# Side-chain changes in a minibinder against a head-to-tail adaptor

A phenylalanine on a loop was the landmark of this site on the target, a head-to-tail adaptor. The surface around it mixed hydrophobic side chains, exposed backbone and several arginines.

Target sequence: MLDFDDLPPLIEPAHLSMPEGTEVEQADLDAVCNDIRIACGWHIAPRVADLEMVVNAQGGTILTVPSLRMGEPSSIVDSTGGAITGWTWSSNGILEGSWPAGLRSVTVTADSGFVACPASIRAVIEDMLADRTNVRDGGGFSQIALDGATLTSANPYAPRGSSSDVGVRRNLMDAYGHILGRYAIR

Starting binder, a helical design of 66 residues: SELELIQVEETIEAYNEAISKYGSPPKPYAEYLLEALEDAAENAGMEEDEEVKETRENIKELIEEL

Modelled complex:
């Protein structure tokens, strides 16, 4: 289970592009942002100084850290706390070196995250917030009229009873994968 | 990187959309867009790009008026 509770919020209500005077429930914003972070596999924004990222390394020469925007690692250690040296890094979370293999075998400490929530992520947040408001106000369904026929579809982001990270990721990538896929850890 | 180039483009489009849709974004949002654009442009090495410079100036002028 991914846990972002100790990290700064992905975006603040004041930084949404909602019309002036639009009331955004903090609980709704928190839920939407957490789901996006789960779907993408990392916190995305803001930049967090010296974030400790624990990785299940696979051995070999490539290590993938759960960040698509990171600074130079200040520390990389193995499971015993021993320094790992001789590596190179990149801002997209790909490190080259000689890596141990094992569960929680490498800890990378580095700045991580975009300074601001990406604009396309903000657009997804706003769409998800609008859908939650529609569910509350309109009975939980969206209706689409097509050429004289009315089609009613379930809102894909209406509460679904799924509580697993896999279910959240699947639902969001089905609807927003064209945006979220750019920011998702693989 | 490629993401930072995409973020520059996305941020400029977000500004243009806010102007088109509302005439003027709320001040906190304009300030956030400026921060986002400056960070993305620095990371992409695009601080001297003409569209980036123009958009930054437009946002700064807007913030001063708000």
């Amino acid at each position: 289970m991914l846990d972002f509770d100790d990290l700064p919020p992905l975006i603040e209500p004041a930084h949404l592009s909602m019309p002036e005077g639009t009331e955004v429930e903090q609980a709704d914003l928190d839920a939407v942002c957490n789901d996006i972070r789960i779907a993408c596999g990392w916190h995305i924004a803001p930049r967090v100084a010296d974030l400790e990222m624990v990785v299940n390394a696979q051995g070999g020469t490539i290590l993938t850290v759960p960040s698509l925007r990171m600074g130079e690692p200040s520390s990389i250690v193995d499971s015993t706390g021993g320094a790992i040296t001789g590596w190179t890094w990149s801002s997209n979370g790909i490190l080259e070196g000689s890596w141990p293999a094992g569960l929680r075998s490498v800890t990378v400490t580095a700045d991580s995250g975009f300074v601001a929530c990406p604009a396309s992520i903000r657009a997804v947040i706003e769409d998800m917030l609008a859908d939650r408001t529609n569910v509350r106000d309109g009975g939980g369904f969206s209706q689409i009229a097509l050429d004289g026929a009315t089609l009613t579809s379930a809102n894909p982001y209406a509460p679904r009873g799924s509580s697993s990270d896999v279910g959240v990721r699947r639902n969001l990538m089905d609807a927003y994968g064209h945006i979220l896929g750019r920011y998702a850890i693989r | 990187s490629e993401l930072e180039l995409i973020q520059v483009e996305e941020t400029i489009e977000a500004y243009n959309e806010a102007i088109s849709k509302y005439g003027s974004p709320p001040k906190p949002y304009a300030e956030y867009l400026l921060e986002a654009l400056e960070d993305a442009a620095e990371n992409a090495g695009m601080e001297e790009d003409e569209e980036v410079k123009e958009t930054r100036e437009n946002i700064k002028e807007l913030i001063e008026e708000l």

All structures and shifts in binding described here were computed, and none was checked by experiment.

## 1. Position 22

The first trial changed Y to F at position 22, in the binder's first helix. The tyrosine had hydrogen-bonded to the backbone of target S17 and rested against P19.

The modelled interaction got far weaker, with no reliable binding arrangement. Phenylalanine lacks only the hydroxyl, so that hydrogen bond may have helped position the starting design, which remained the current lead.

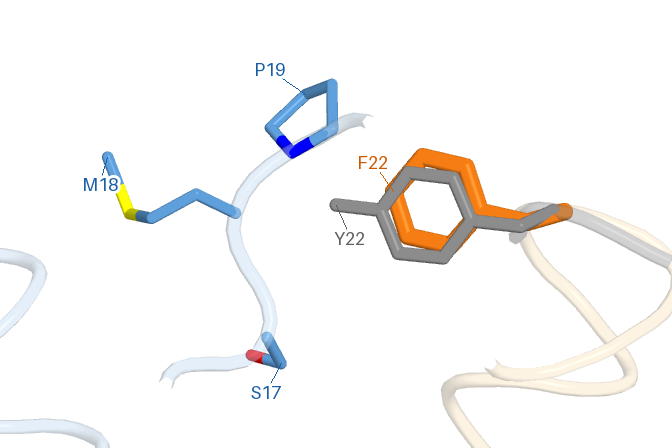
Y to F at position 22, overlaid on the earlier pose, with the old side chain gray, the new one orange and target S17, M18 and P19 blue. Each close-up shows one of several predicted models, with close polar atoms joined by dashes; only those that persist from model to model count as bonds in the text.

## 2. Position 4

Next came E to H at position 4, where the first-helix glutamate only grazed target R69 and S91.

This variant was predicted to bind more tightly and became the current lead. Histidine brushed the same residues plus F114, too little contact to explain the gain.

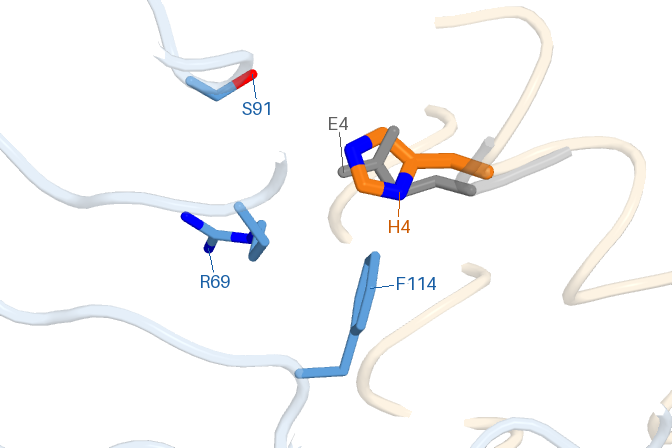
E to H at position 4, beside target R69, S91 and F114.

## 3. Position 36

In the second helix, A to L at position 36 replaced an alanine that scarcely reached target A116.

The change was predicted to be damaging and was not kept. The binder shifted to another pose, with leucine against target L103, suggesting that the extra bulk was not accommodated in this design's original arrangement.

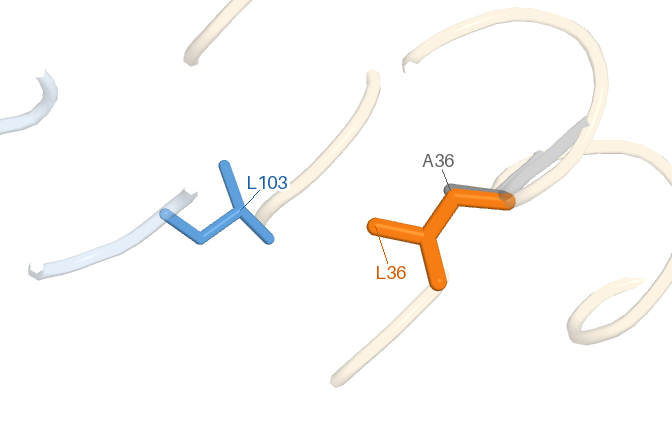
A to L at position 36 near target L103, with the old binder overlaid on the new pose.

## 4. Position 3

L to R at position 3 altered a first-helix residue nestled against target F114 and Y183.

Predicted binding became far weaker, and the current lead stood. No convincing pose emerged, probably because a charged side chain suited this aromatic patch poorly.

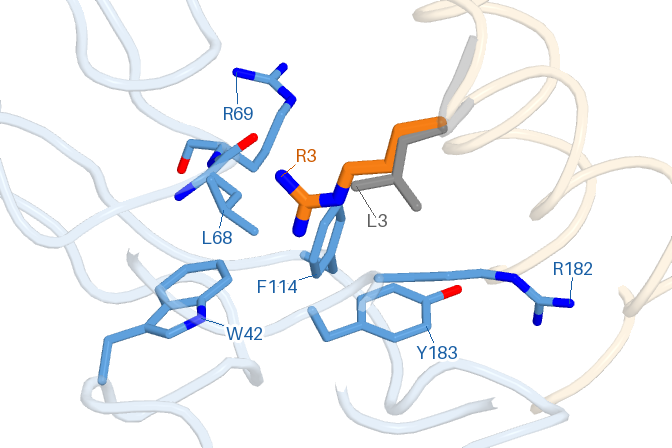
L to R at position 3, overlaid on the earlier pose near target L68, F114 and Y183.

## 5. Position 7

One helical turn along, glutamine also lay against target F114 and Y183. This trial changed Q to W at position 7.

The change was predicted to be severely damaging and was dropped. The binder could not be placed reliably, perhaps because the indole ring was too large for the space.

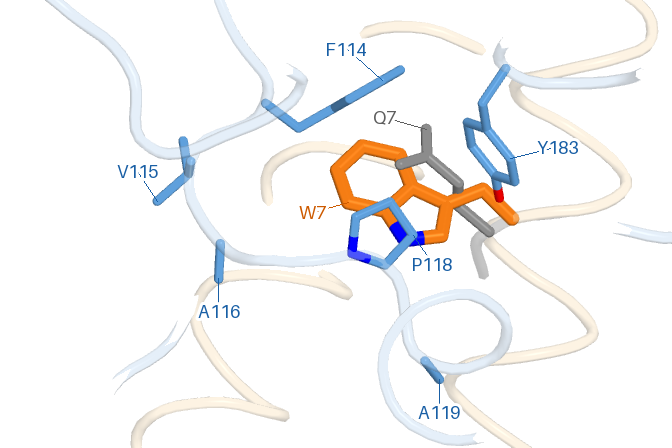
Q to W at position 7, among target F114, P118 and Y183.

## 6. Positions 22 and 43

Y to I at position 22 came with N to Y at position 43. In the current lead, Y22 only skimmed target S17, M18 and P19, while N43, in the second helix, touched and hydrogen-bonded to target R69.

The modelled interaction got much weaker, and neither change was kept. I22 made no lasting contact, whereas Y43 met target R69, S91 and F114 and hydrogen-bonded to the L68 backbone. Binder D39 gained a salt bridge to target R69, and binder Q7 lost target Y183. The loss could not be assigned to either change alone.

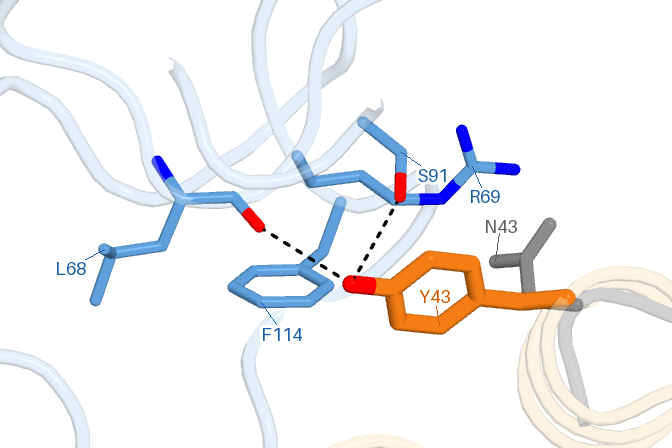
N to Y at position 43, with target L68, R69, S91 and F114.

## 7. Position 7

Q to V at position 7 shortened the side chain that spanned target F114 and Y183.

The variant was predicted to bind far more weakly and was set aside. Valine retained only Y183. Binder Y32 traded packing against target I11 for C117, and binder D39 lost its hydrogen bond to the target V115 backbone. A short, branched residue apparently lacked glutamine's reach.

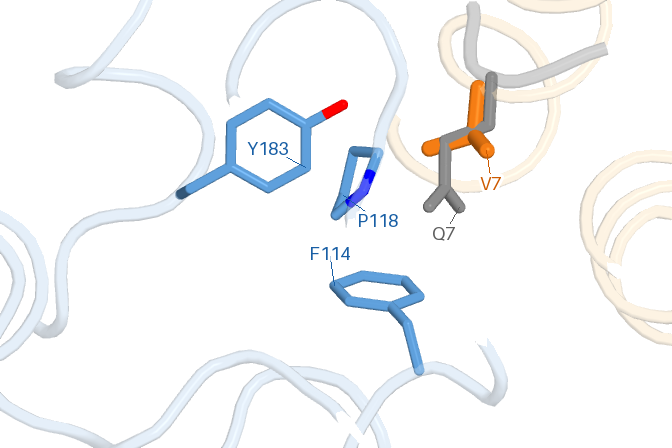
Q to V at position 7, beside target F114, P118 and Y183.

## 8. Position 29

The change was Y to F at position 29, in the second helix. Tyrosine had contacted target H15, S17 and R122, hydrogen-bonding to the arginine.

The modelled interaction got stronger, giving a current lead with H4 and F29. The ring sat against target L16, S17 and R122, while binder P28 and Y32 gained packing with target A14 and C117, respectively. Losing the hydroxyl may have let this stretch settle more snugly.

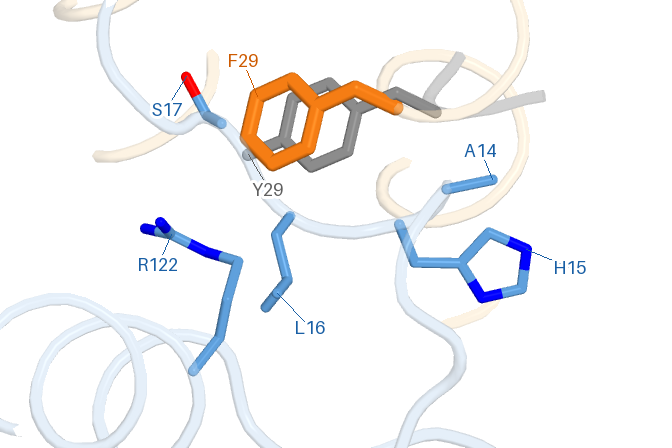
Y to F at position 29, with target H15, L16, S17 and R122.

## 9. Position 36

A to L at position 36 was tried on this lead, where alanine lightly brushed target A116 and C117.

Binding was predicted to be far weaker, so alanine stayed. The binder again moved, bringing leucine to target L103. F29 evidently did not suffice to make room for it.

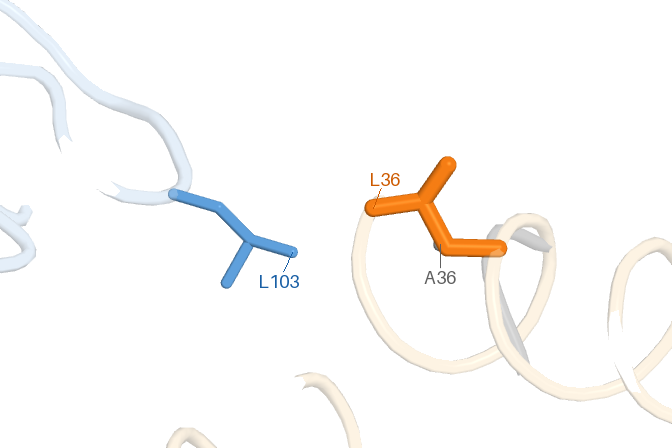
A to L at position 36 beside target L103, with the old binder superimposed on the new pose.

## 10. Positions 29 and 39

F to Y at position 29 was paired with D to E at position 39. F29 had touched target L16, S17 and R122, and D39, further along the second helix, had leaned on target V115 and hydrogen-bonded to its backbone.

The pair was predicted to be very damaging and was discarded. Y29 regained its hydrogen bond to target R122. E39 still touched target V115, but exchanged the backbone bond for a salt bridge with R47. Undoing trial 8 plausibly explained part of the loss, and glutamate's extra length may have added to it.

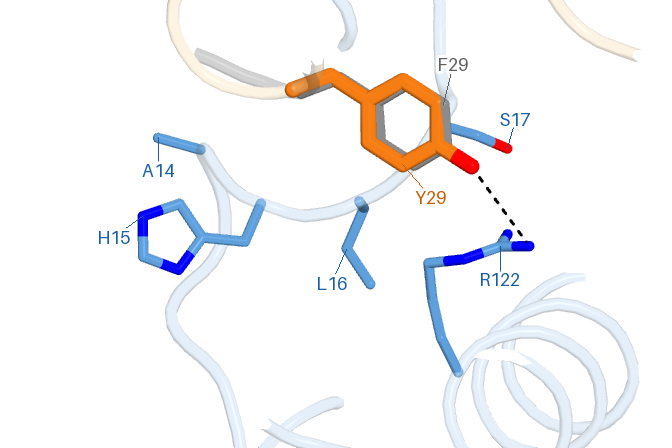
F to Y at position 29, with target L16, S17 and R122.

## 11. Positions 4 and 36

This trial combined H to E at position 4 with A to L at position 36. Both old residues made only glancing contacts, H4 with target R69, S91 and F114, and A36 with target A116 and C117.

The combination was predicted to be advantageous and became the current lead. E4 formed a salt bridge with target R69, and L36 lay across target A116, C117, P118 and A119, although binder Y32 lost target I11.

Only position 4 distinguished this variant from trial 9, so the salt bridge may have held the binder in a pose where leucine could pack. Yet histidine had been preferred in trial 2, suggesting that each position's best residue depended on the rest of the binder.

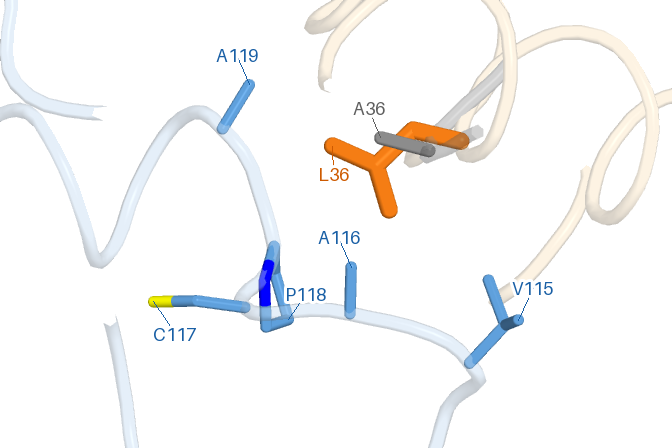
A to L at position 36, with target A116, C117, P118 and A119.

## 12. Position 32

Y to R at position 32 replaced a second-helix tyrosine that contacted target H15, A116, C117 and R122 and hydrogen-bonded to the C117 backbone.

The modelled interaction weakened sharply, leaving the current lead in place. No dependable pose was found. Arginine probably sacrificed the ring's packing while bringing positive charge near target R122.

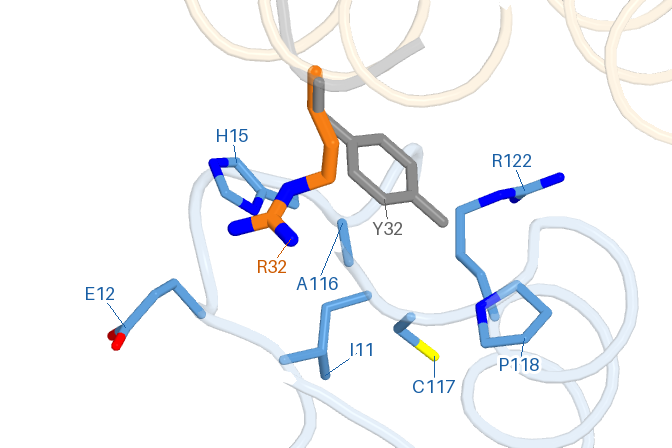
Y to R at position 32, overlaid on the earlier pose near target H15, A116, C117 and R122.

## 13. Position 7

Q to E at position 7 swapped the amide beside target F114 and Y183 for a carboxylate.

Much weaker binding was predicted, and glutamine stayed. The binder had no well-defined placement. Since the two residues are nearly the same size, the likely cost was partly burying a charge against aromatic rings.

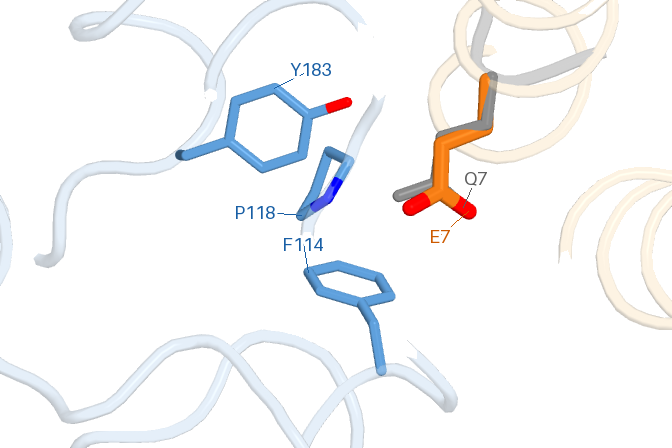
Q to E at position 7, overlaid on the earlier pose near target F114, P118 and Y183.

## 14. Position 39

D to A at position 39 trimmed an aspartate that now formed a salt bridge with target R47 and touched V115.

This was predicted to be highly damaging and was not carried forward. The model gave no trustworthy pose, consistent with the carboxylate anchoring this part of the second helix.

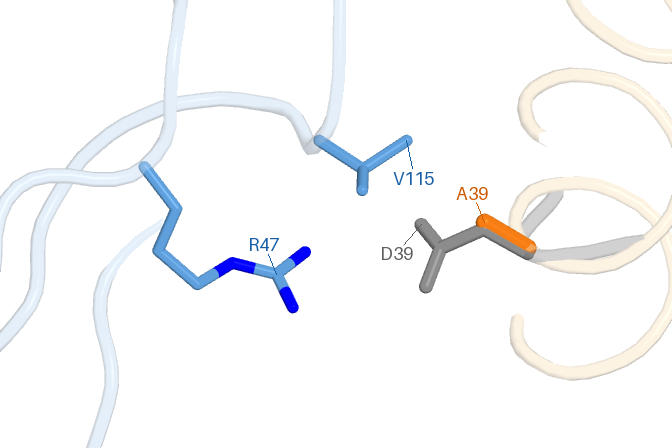
D to A at position 39, overlaid on the earlier pose near target R47 and V115.

## 15. Positions 7 and 28

Q to E at position 7 was joined by P to I at position 28. Q7 had rested on target F114 and Y183, and P28, early in the second helix, on target A14.

The variant was predicted to bind far more weakly, and the current lead held. No clear pose emerged. E7 alone had already caused a large predicted loss, so the effect of I28 remained unknown.

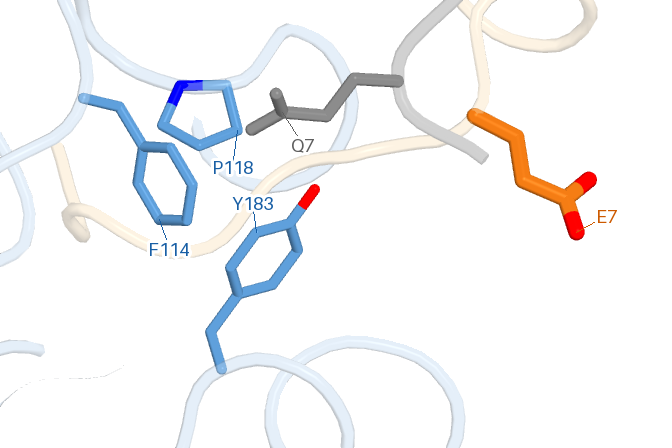
Q to E at position 7, superimposed on the earlier pose with target F114, P118 and Y183.

## 16. Positions 3 and 8

L to E at position 3 accompanied V to I at position 8, both in the first helix. L3 had sat against target L68, F114 and Y183, while V8 had no consistent target contact.

The modelled interaction got far weaker, and both changes were dropped. The binder adopted a different pose in which neither new residue steadily engaged the target. Trial 4 made the loss of leucine the likelier cause, though neither change was tested alone.

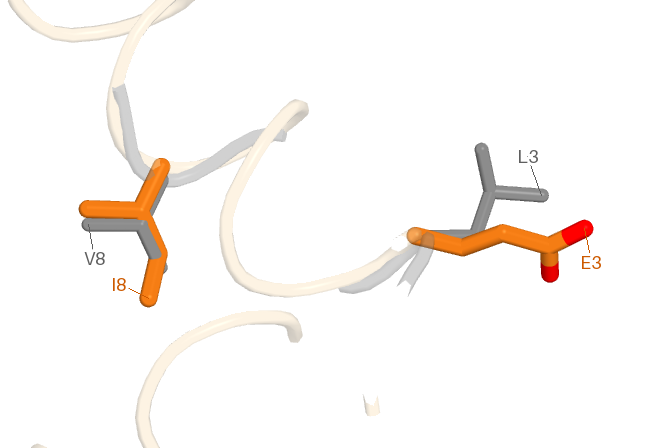
L to E at position 3 and V to I at position 8, with the old binder overlaid on the new pose.

## The final design

The best design came from trial 11 and was predicted to bind far more tightly than the start. With position 4 back to glutamate, it differed only by F29 and L36.

Final sequence: SELELIQVEETIEAYNEAISKYGSPPKPFAEYLLELLEDAAENAGMEEDEEVKETRENIKELIEEL

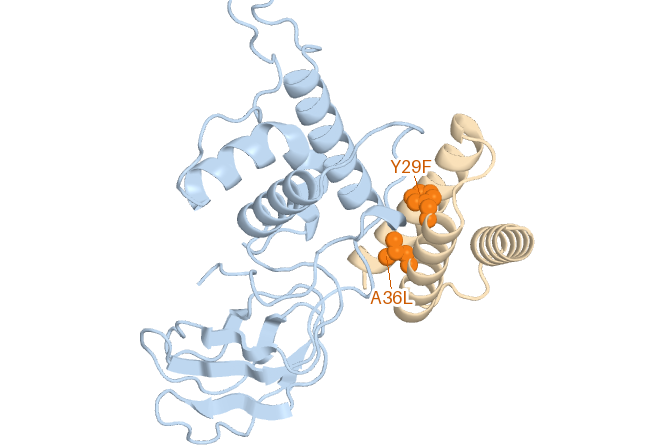
The final complex, with the target pale blue, the binder pale orange and the side chains that differ from the start as orange spheres.

On the binder's first helix, the predictions favored hydrophobic L3 and neutral Q7 against target F114 and Y183. Binder E10 hydrogen-bonded to target S120 and Y183 but was never varied. Tyrosine was preferred at position 22, although the final contacts did not explain why.

On the second helix, they favored phenylalanine at 29, tyrosine at 32 for packing and a backbone hydrogen bond, and a short acidic residue at 39 near target R47 and V115. Leucine at 36 covered target A116 to A119, but only in the variant where binder E4 paired with target R69.

The predictions argued against charge at positions 3 and 7, a bulky or short branched residue at 7, arginine at 32, alanine at 39, and L36 combined with H4.